# Mutations in a minibinder designed against a cupin family protein

The target was a quercetin dioxygenase-like cupin family protein from Actinomycetes.

Target sequence: MDASEHFKTDFSHQPEADGRFVRIADITPVQYVEGLSFQPVLGEQTLANFVTYEPHTEAPLHSHVEEQVVVILDGELEFLIGDELRVMRPGDVAVIPPWVPHRARTYEGTCRQIDFFSPPRDNLVEYARGVRDKLTGQA

Starting binder sequence: MELPASEIVERLLELAKEFPEYFLYPGDIEEALEEKLEEVKRLEAKGKKILWEVFVMEDAKGELLAIVSFWSKDGEHSFNVVFNPDVFDQ

The predicted pose of the binder on its target:
């Protein structure tokens, strides 16, 4: 099987948005709560959110409609999904279907991770449209 | 017609001058936005397109955060401006 049979090189579909490159170091971290910061990169159908935990920091037990996939990049993170508790290390992945309760915490070390959400977490599209309208001067 | 990124940064700067407490930034938000405005204007004058988009999310306490993302397609320039959209009700 040659590459043309696997990869679709007939570009008949029209994209609704352009692609882009992002250098995450240029994104100012947002302090979510003490010890927990994030740098979001918003796609059309996903949110990629880089998260940094300081030592002794907890993301408390919660759930949400968005499916979440967590990838550990550096450090360690104790993670609870439903009733299963694990310490996650670089290269480990957690898959959290909609509404599954989960929490995470650090102890002596830090953790750097990427969260992927689909749809984008807190997908408040109508509110975002309202903010956009106010910034552009529309009623 | 979509407004250029420099005009959006300018409008955010105007809000930050009057209501800096609504912006989530660890330093002087007015100074930061003035710097970004000058950078974006310079890039646009050279023909570089800076795109922008808005999304809204909730923080851990249920308060809304508006995030305006700015980027160039080549990835060389990007930044976010984060604020509490309640500023529009002031």
């Amino acid at each position: 099987m040659d590459a043309s049979e696997h990869f679709k090189t007939d570009f008949s579909h029209q994209p609704e948005a352009d692609g882009r490159f992002v250098r995450i170091a240029d994104i100012t971290p947002v302090q979510y709560v003490e010890g927990l910061s994030f740098q979001p990169v918003l796609g059309e159908q996903t949110l990629a959110n880089f998260v940094t935990y300081e030592p002794h920091t907890e993301a408390p037990l919660h759930s949400h409609v968005e499916e979440q996939v967590v990838v550990i990049l550096d450090g360690e993170l104790e993670f609870l999904i439903g009733d299963e508790l694990r310490v996650m290390r670089p290269g480990d992945v957690a898959v959290i279907p909609p509404w599954v309760p989960h929490r995470a915490r650090t102890y002596e070390g830090t953790c750097r991770q990427i969260d992927f959400f689909s749809p984008p977490r807190d997908n408040l599209v109508e509110y975002a449209r309202g903010v956009r309208d106010k910034l552009t001067g529309q009623a | 017609m979509e407004l250029p990124a420099s005009e959006i940064v300018e409008r955010l700067l105007e809000l930050a001058k009057e209501f800096p407490e609504y912006f989530l930034y660890p330093g002087d938000i007015e100074e930061a936005l003035e710097e970004k405005l000058e950078e974006v204007k310079r890039l646009e004058a050279k023909g570089k397109k800076i795109l922008w988009e808005v999304f809204v999310m909730e923080d851990a306490k249920g308060e809304l955060l508006a995030i305006v993302s700015f980027w160039s397609k080549d990835g060389e320039h990007s930044f976010n401006v984060v604020f509490n959209p309640d500023v529009f009700d002031q």

All structures and binding effects described here were predicted by computation, not measured.

## Candidate 1: p.Ala60Pro

The loop mutation p.Ala60Pro gave a better predicted binder than the starting design and became the parent for further mutation. Binder Ala60 had touched target Tyr32 and made a backbone hydrogen bond to it, whereas the proline lay against target Phe38. Binder Met57 also reached target Pro40, while binder Ile8 left target Leu135. A larger nonpolar residue may have suited this aromatic patch.

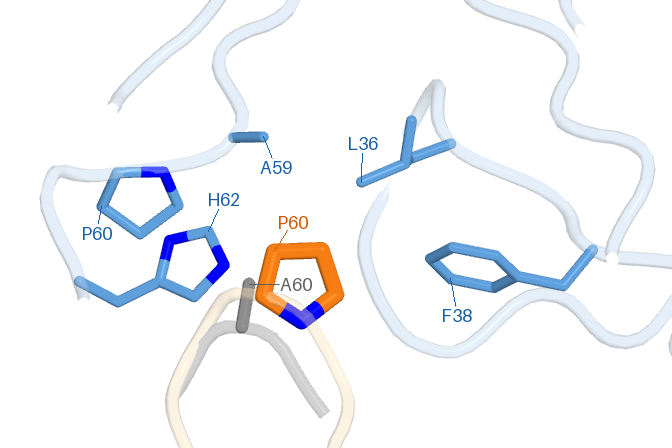
p.Ala60Pro, with the old binder laid onto the new pose: old side chain gray, new side chain orange, and target Leu36, Phe38, Ala59, Pro60 and His62 blue. Throughout, dashed lines are the polar contacts of just the one model drawn; the discussion ignores those that don't recur across predictions.

## Candidate 2: p.Lys61Arg

With p.Lys61Arg in the same loop, the candidate was expected to be a stronger binder and replaced the parent. The lysine had rested against target Val33, which the arginine only grazed. The positive charge was conserved, and the contacts did not explain the gain.

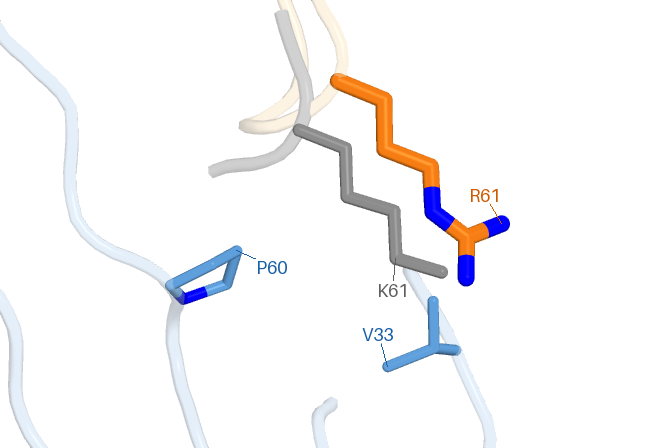
p.Lys61Arg beside target Val33 and Pro60.

## Candidate 3: p.Ser78Asn

Introducing p.Ser78Asn into the third strand produced a far poorer predicted binder, and the parent was kept. Serine had lightly touched target Phe21, Val22, Asp26 and Ile27. The asparagine variant could not be placed reliably on the target, so crowding by the larger side chain remained only a possibility.

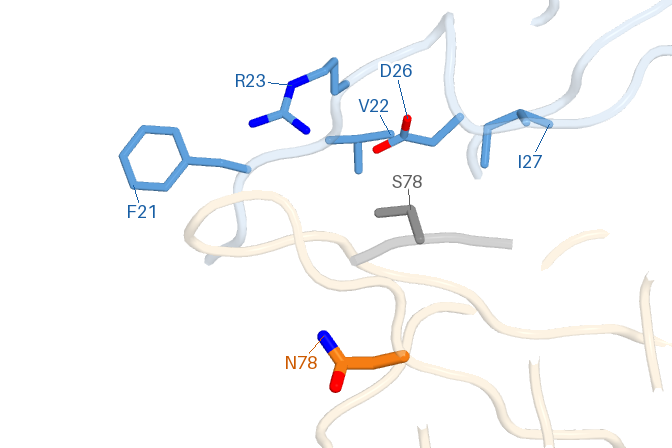
p.Ser78Asn laid onto the parent's pose, with target Phe21, Val22, Arg23, Asp26 and Ile27.

## Candidate 4: p.Asp86Tyr

The candidate carrying p.Asp86Tyr in the third helix was a comparable predicted binder and was not adopted. Aspartate had only brushed target Tyr127, and tyrosine found no lasting partner, suggesting a peripheral position. Binder Met57 lost contact with target Pro40 at no evident cost.

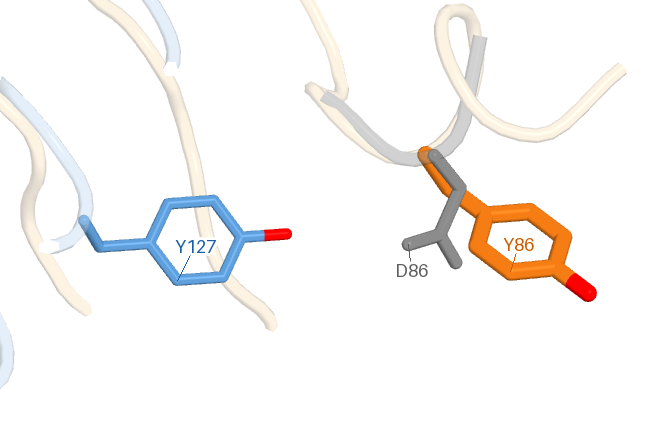
p.Asp86Tyr with target Tyr127.

## Candidate 5: p.Glu53Phe and p.Glu76Leu

Together, p.Glu53Phe in the first strand and p.Glu76Leu in a loop made a poorer predicted binder, and neither was kept. The glutamates had formed salt bridges with target Arg132 and Arg23, respectively. The phenylalanine instead met target Leu42, while the leucine skimmed target Arg23 and Asp26. Binder Lys73 also lost its backbone hydrogen bond with target Phe21. Lost charge pairing was a plausible cause, but the two effects could not be separated.

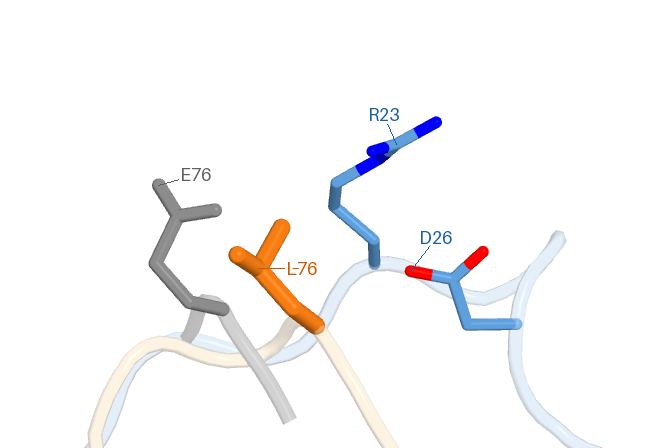
p.Glu76Leu with target Arg23 and Asp26.

## Candidate 6: p.Glu53Thr

On its own, p.Glu53Thr was expected to yield a weaker binder and was dropped. The salt bridge to target Arg132 gave way to faint contact with that residue and target Leu42. Binder Val56 and Leu64 gained target Leu124, while binder Val54 lost target Ala128. A short, neutral side chain apparently could not replace the carboxylate.

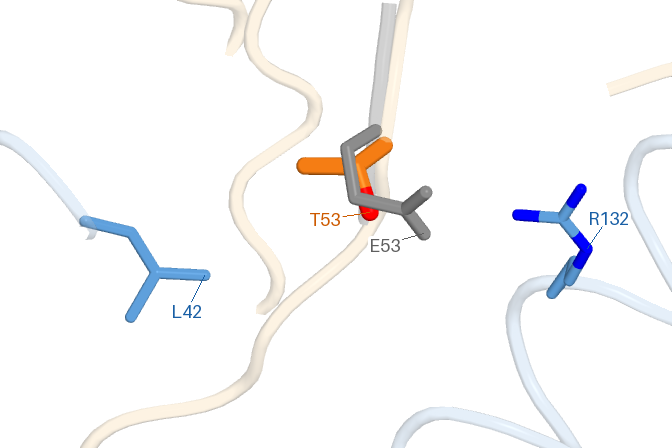
p.Glu53Thr beside target Leu42 and Arg132.

## Candidate 7: p.Leu24Thr

The loop mutation p.Leu24Thr resulted in a much poorer predicted binder, leaving the parent unchanged. Leucine had covered target Val30, whereas threonine scarcely reached target Gln31. Among other rearrangements, binder Glu58 exchanged a salt bridge with target Arg121 for a backbone hydrogen bond to target Tyr32. The shorter, more polar residue probably gave up useful hydrophobic burial.

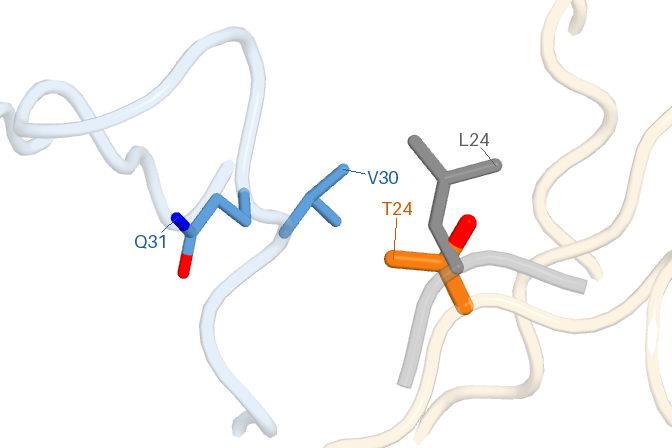
p.Leu24Thr with target Val30 and Gln31.

## Candidate 8: p.Asp74Phe

Carrying p.Asp74Phe in the loop before the third strand, this candidate was expected to be a weaker binder and was set aside. Both side chains only grazed target Phe21. However, binder Lys73 lost its contacts with target Asp18 and Phe21, and binder Glu76 lost its salt bridge with target Arg23, suggesting an indirect effect through loop shape.

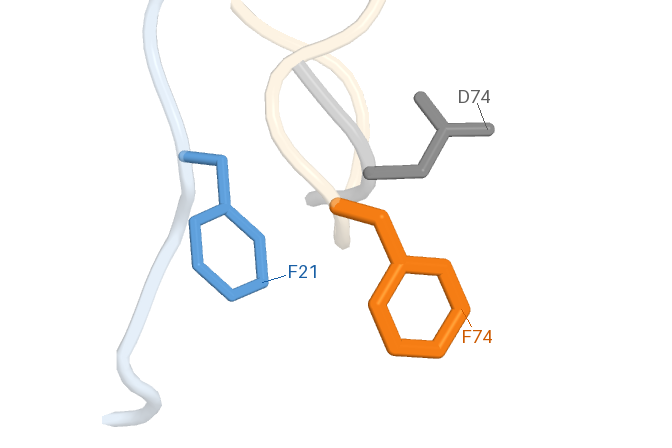
p.Asp74Phe beside target Phe21.

## Candidate 9: p.Gly75Ile

At the next loop position, p.Gly75Ile gave a far poorer predicted binder and was discarded. Glycine had made marginal contact with target Phe21, Arg23 and Asp26, but isoleucine had no consistent partner. The backbone hydrogen bond between binder Lys73 and target Phe21 disappeared. The turn may have required backbone angles that glycine adopts more readily than a branched residue.

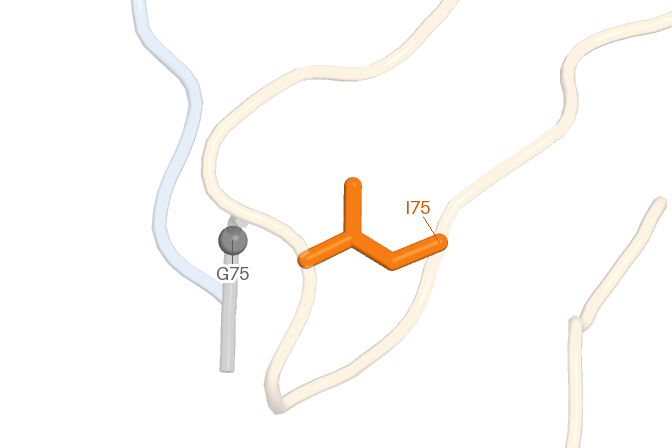
p.Gly75Ile, with the old binder laid onto the new pose and no target residue close enough to draw.

## Candidate 10: p.Asp74Ser

The p.Asp74Ser candidate was a poorer predicted binder and was not retained. Slight contact with target Phe21 persisted, but binder Glu76 again lost its salt bridge with target Arg23. Because a small polar residue and a large aromatic one shared this effect, aspartate itself seemed to help organize the loop.

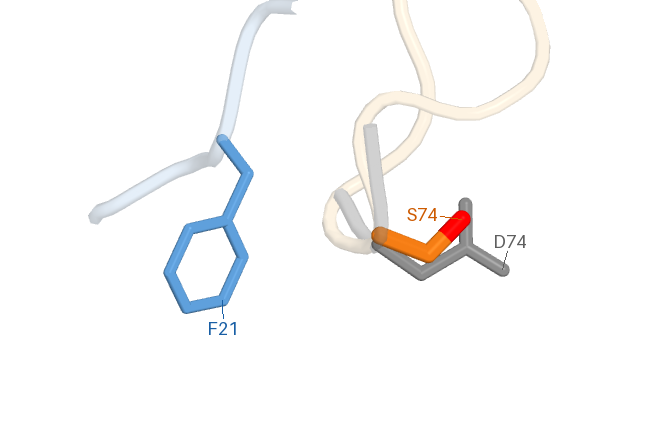
p.Asp74Ser beside target Phe21.

## Candidate 11: p.Met1Gly and p.Asp59Leu

Combining p.Met1Gly at the amino terminus with p.Asp59Leu in the first strand was expected to make a stronger binder, and both entered the parent. Binder position 1 had no persistent target contact before or after. Leucine kept the aspartate's contact with target Tyr32 and added target Phe38, although binder Phe55 and Met57 left target Leu47. A nonpolar side chain plausibly suited these aromatic rings better than a charged one, but neither mutation was tested alone.

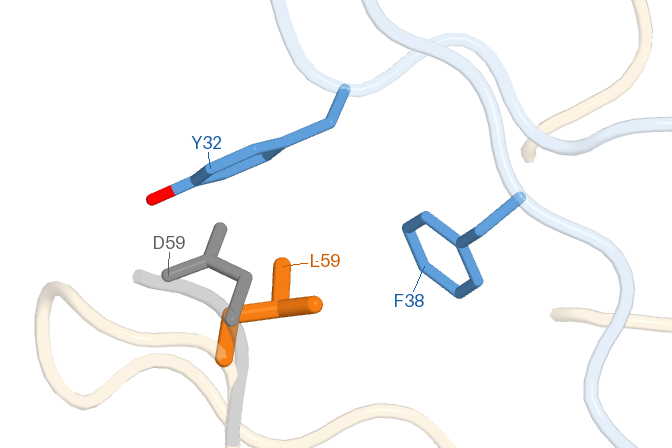
p.Asp59Leu with target Tyr32 and Phe38.

## Candidate 12: p.Asn80Val

In the third strand, p.Asn80Val led to a much poorer predicted binder and was rejected. Asparagine had lain against target Ile27 and hydrogen-bonded to the backbone of target Pro40. Valine, with no polar side-chain group, kept only the first contact. A new salt bridge between binder Lys73 and target Asp18 apparently did not compensate.

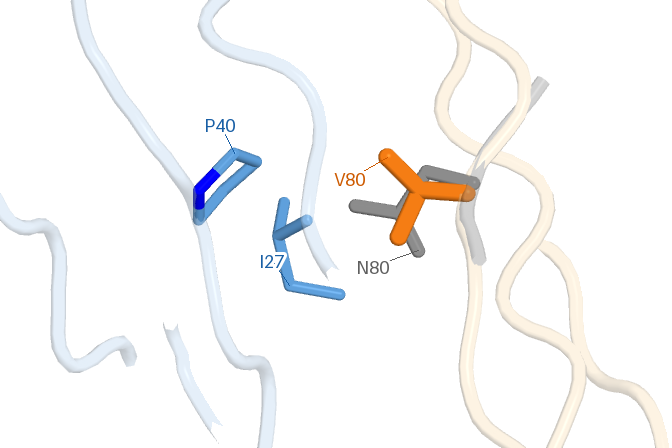
p.Asn80Val with target Ile27 and Pro40.

## Candidate 13: p.Asn80Leu

With p.Asn80Leu, the candidate was expected to be a far weaker binder, so the parent stood. Leucine reached both target Ile27 and Pro40 but could not supply the hydrogen bond, and binder Leu24 lost target Val30. Both replacements thus pointed to the asparagine's amide as more valuable than nonpolar packing here.

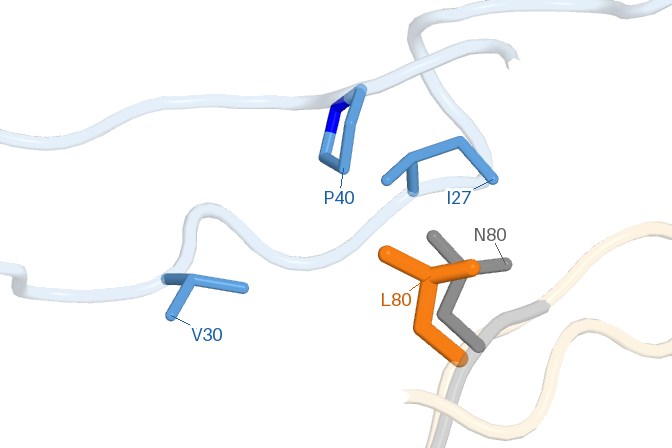
p.Asn80Leu among target Ile27, Val30 and Pro40.

## Candidate 14: p.Ile8Tyr

Placing p.Ile8Tyr in the first helix made a far poorer predicted binder, which was not carried forward. Tyrosine pressed against target Leu135 and Thr136, which isoleucine had only brushed. Some further packing appeared nearby, but binder Leu3 and Arg11 no longer packed against target Thr136. The bulky ring may have displaced neighbors that already fitted well.

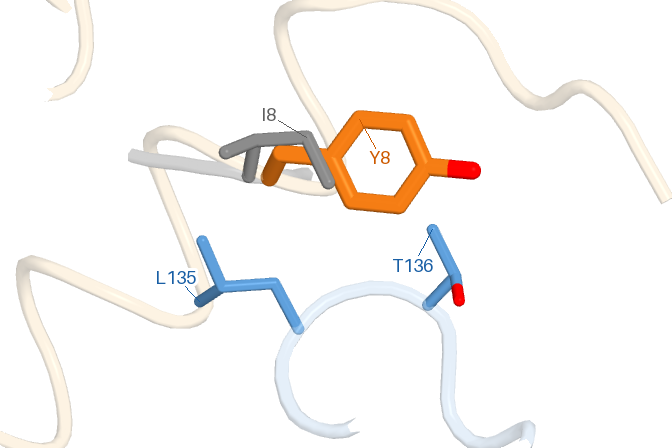
p.Ile8Tyr beside target Leu135 and Thr136.

## Candidate 15: p.Val82Ser and p.Phe83Lys

The third-strand pair p.Val82Ser and p.Phe83Lys was expected to give a weaker binder and was dropped. Serine retained little of the valine's packing against target Val30, while binder position 83 stayed at the fringe of target Val131. Either reduced hydrophobic contact or an effect of the lysine on the binder's fold could have contributed, as neither mutation was isolated.

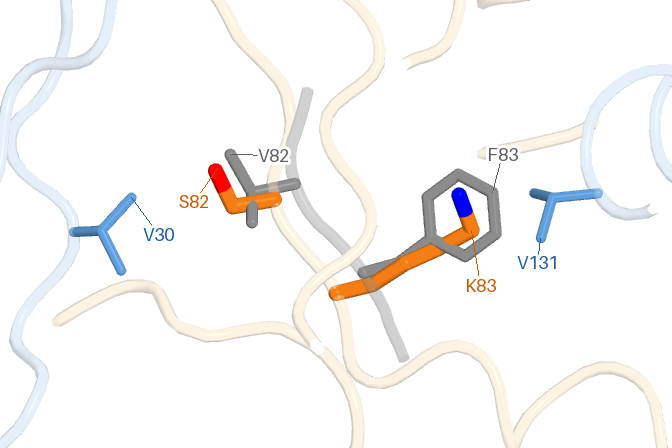
p.Val82Ser and p.Phe83Lys with target Val30 and Val131.

## Candidate 16: p.Pro85Tyr

The third-helix mutation p.Pro85Tyr produced a much poorer predicted binder and was not kept. Tyrosine preserved the proline's contact with target Tyr127 and added target Val131. Despite other gains, binder Pro26 left target Thr28, binder Met57 left target Pro40, and binder Glu58 lost its salt bridge with target Arg121. Replacing a compact, rigid residue may have shifted how the binder sat.

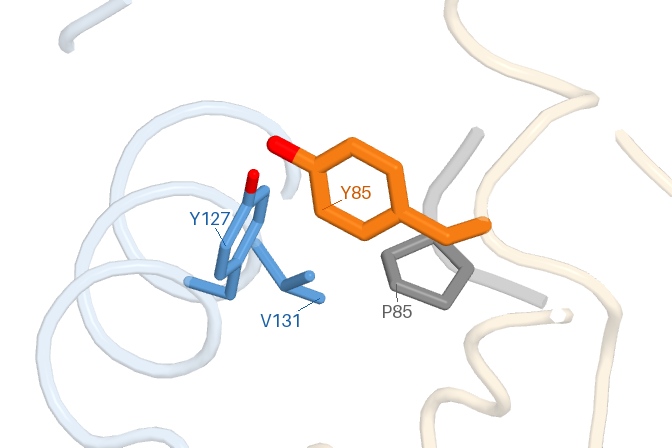
p.Pro85Tyr beside target Tyr127 and Val131.

## Candidate 17: p.Pro60Ile

With the loop mutation p.Pro60Ile, the candidate was a better predicted binder and became the parent. The binder's proline had by then rested on target Tyr32. Isoleucine kept that contact and extended to target Pro60 and His62, while binder Glu63 gained a hydrogen bond to target Tyr32. The progression from alanine through proline to isoleucine suggested that nonpolar reach mattered more than rigidity.

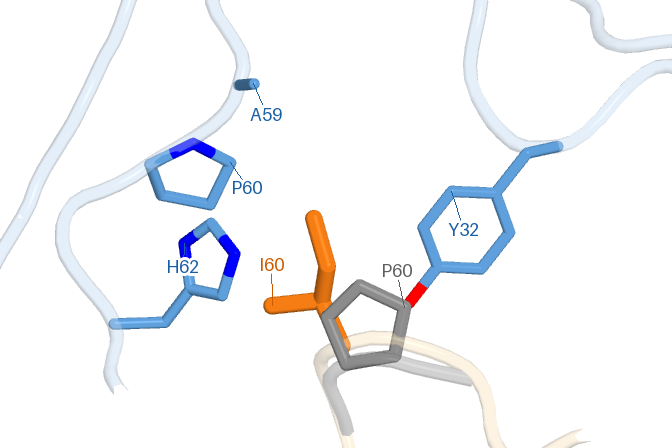
p.Pro60Ile among target Tyr32, Ala59, Pro60 and His62.

## Candidate 18: p.Val54Arg and p.Phe88Trp

A candidate with p.Val54Arg in the first strand and p.Phe88Trp in the third helix was expected to be a far weaker binder and was discarded. Valine had nestled against target Ala128, Val131 and Arg132, and phenylalanine against target Lys134 and Leu135. No dependable pose emerged for the variant. Repulsion from target Arg132 or crowding by either larger residue was conceivable, but the cause remained unresolved.

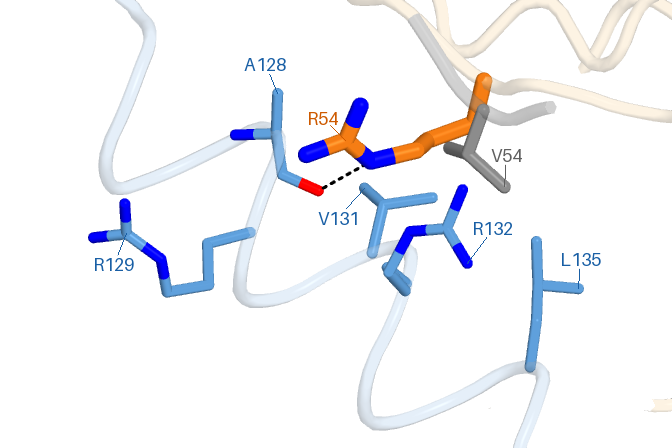
p.Val54Arg with target Ala128, Arg129, Val131, Arg132 and Leu135.

## Candidate 19: p.Glu53Ile

The first-strand mutation p.Glu53Ile gave a far poorer predicted binder, and the parent was retained. Isoleucine lost the salt bridge with target Arg132 and only skimmed target Leu42, against which binder Ile67 no longer packed. Every candidate lacking this glutamate had fared worse, supporting a role for its negative charge.

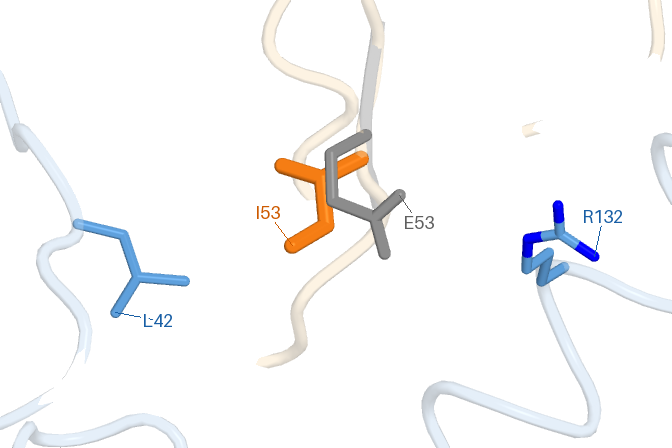
p.Glu53Ile beside target Leu42 and Arg132.

## Final design: p.Met1Gly, p.Asp59Leu, p.Ala60Ile and p.Lys61Arg

Candidate 17 was the best design overall. It was expected to be a far stronger binder than the starting design, and its interface was predicted with confidence.

Final binder sequence: GELPASEIVERLLELAKEFPEYFLYPGDIEEALEEKLEEVKRLEAKGKKILWEVFVMELIRGELLAIVSFWSKDGEHSFNVVFNPDVFDQ

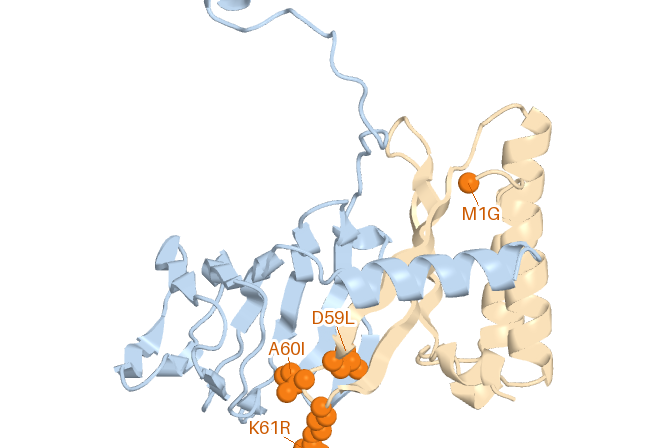
The whole final complex, with the target pale blue, the binder pale orange and side chains that differ from the start as orange spheres.

## What the predictions favored

The predictions favored a broad hydrophobic interface centered on the binder's first strand. Binder Trp52, Val54 and Val56, joined by Leu64, Pro85 and Phe88, lined the target's helical surface from Tyr127 to Thr136. Binder Phe55, Met57, Leu65 and Ile67 covered target Phe38, Pro40 and Leu42, while binder Leu24 and Val82 supplied nonpolar contact with target Val30. The gains clustered near target Tyr32, favoring isoleucine at binder position 60, arginine at 61 and probably leucine at 59.

Specific polar residues were also preferred: binder Glu53 opposite target Arg132, and binder Asn80 for its hydrogen bond to the backbone of target Pro40. Binder Asp74 and Gly75 appeared to shape the loop that presented Glu76 to target Arg23.

The predictions disfavored removing these polar interactions, making binder position 24 smaller and more polar, or introducing the larger residues tried at binder positions 8, 78 and 85. Extra contact alone was a poor guide, since several candidates gained packing while losing established interactions and were much poorer predicted binders.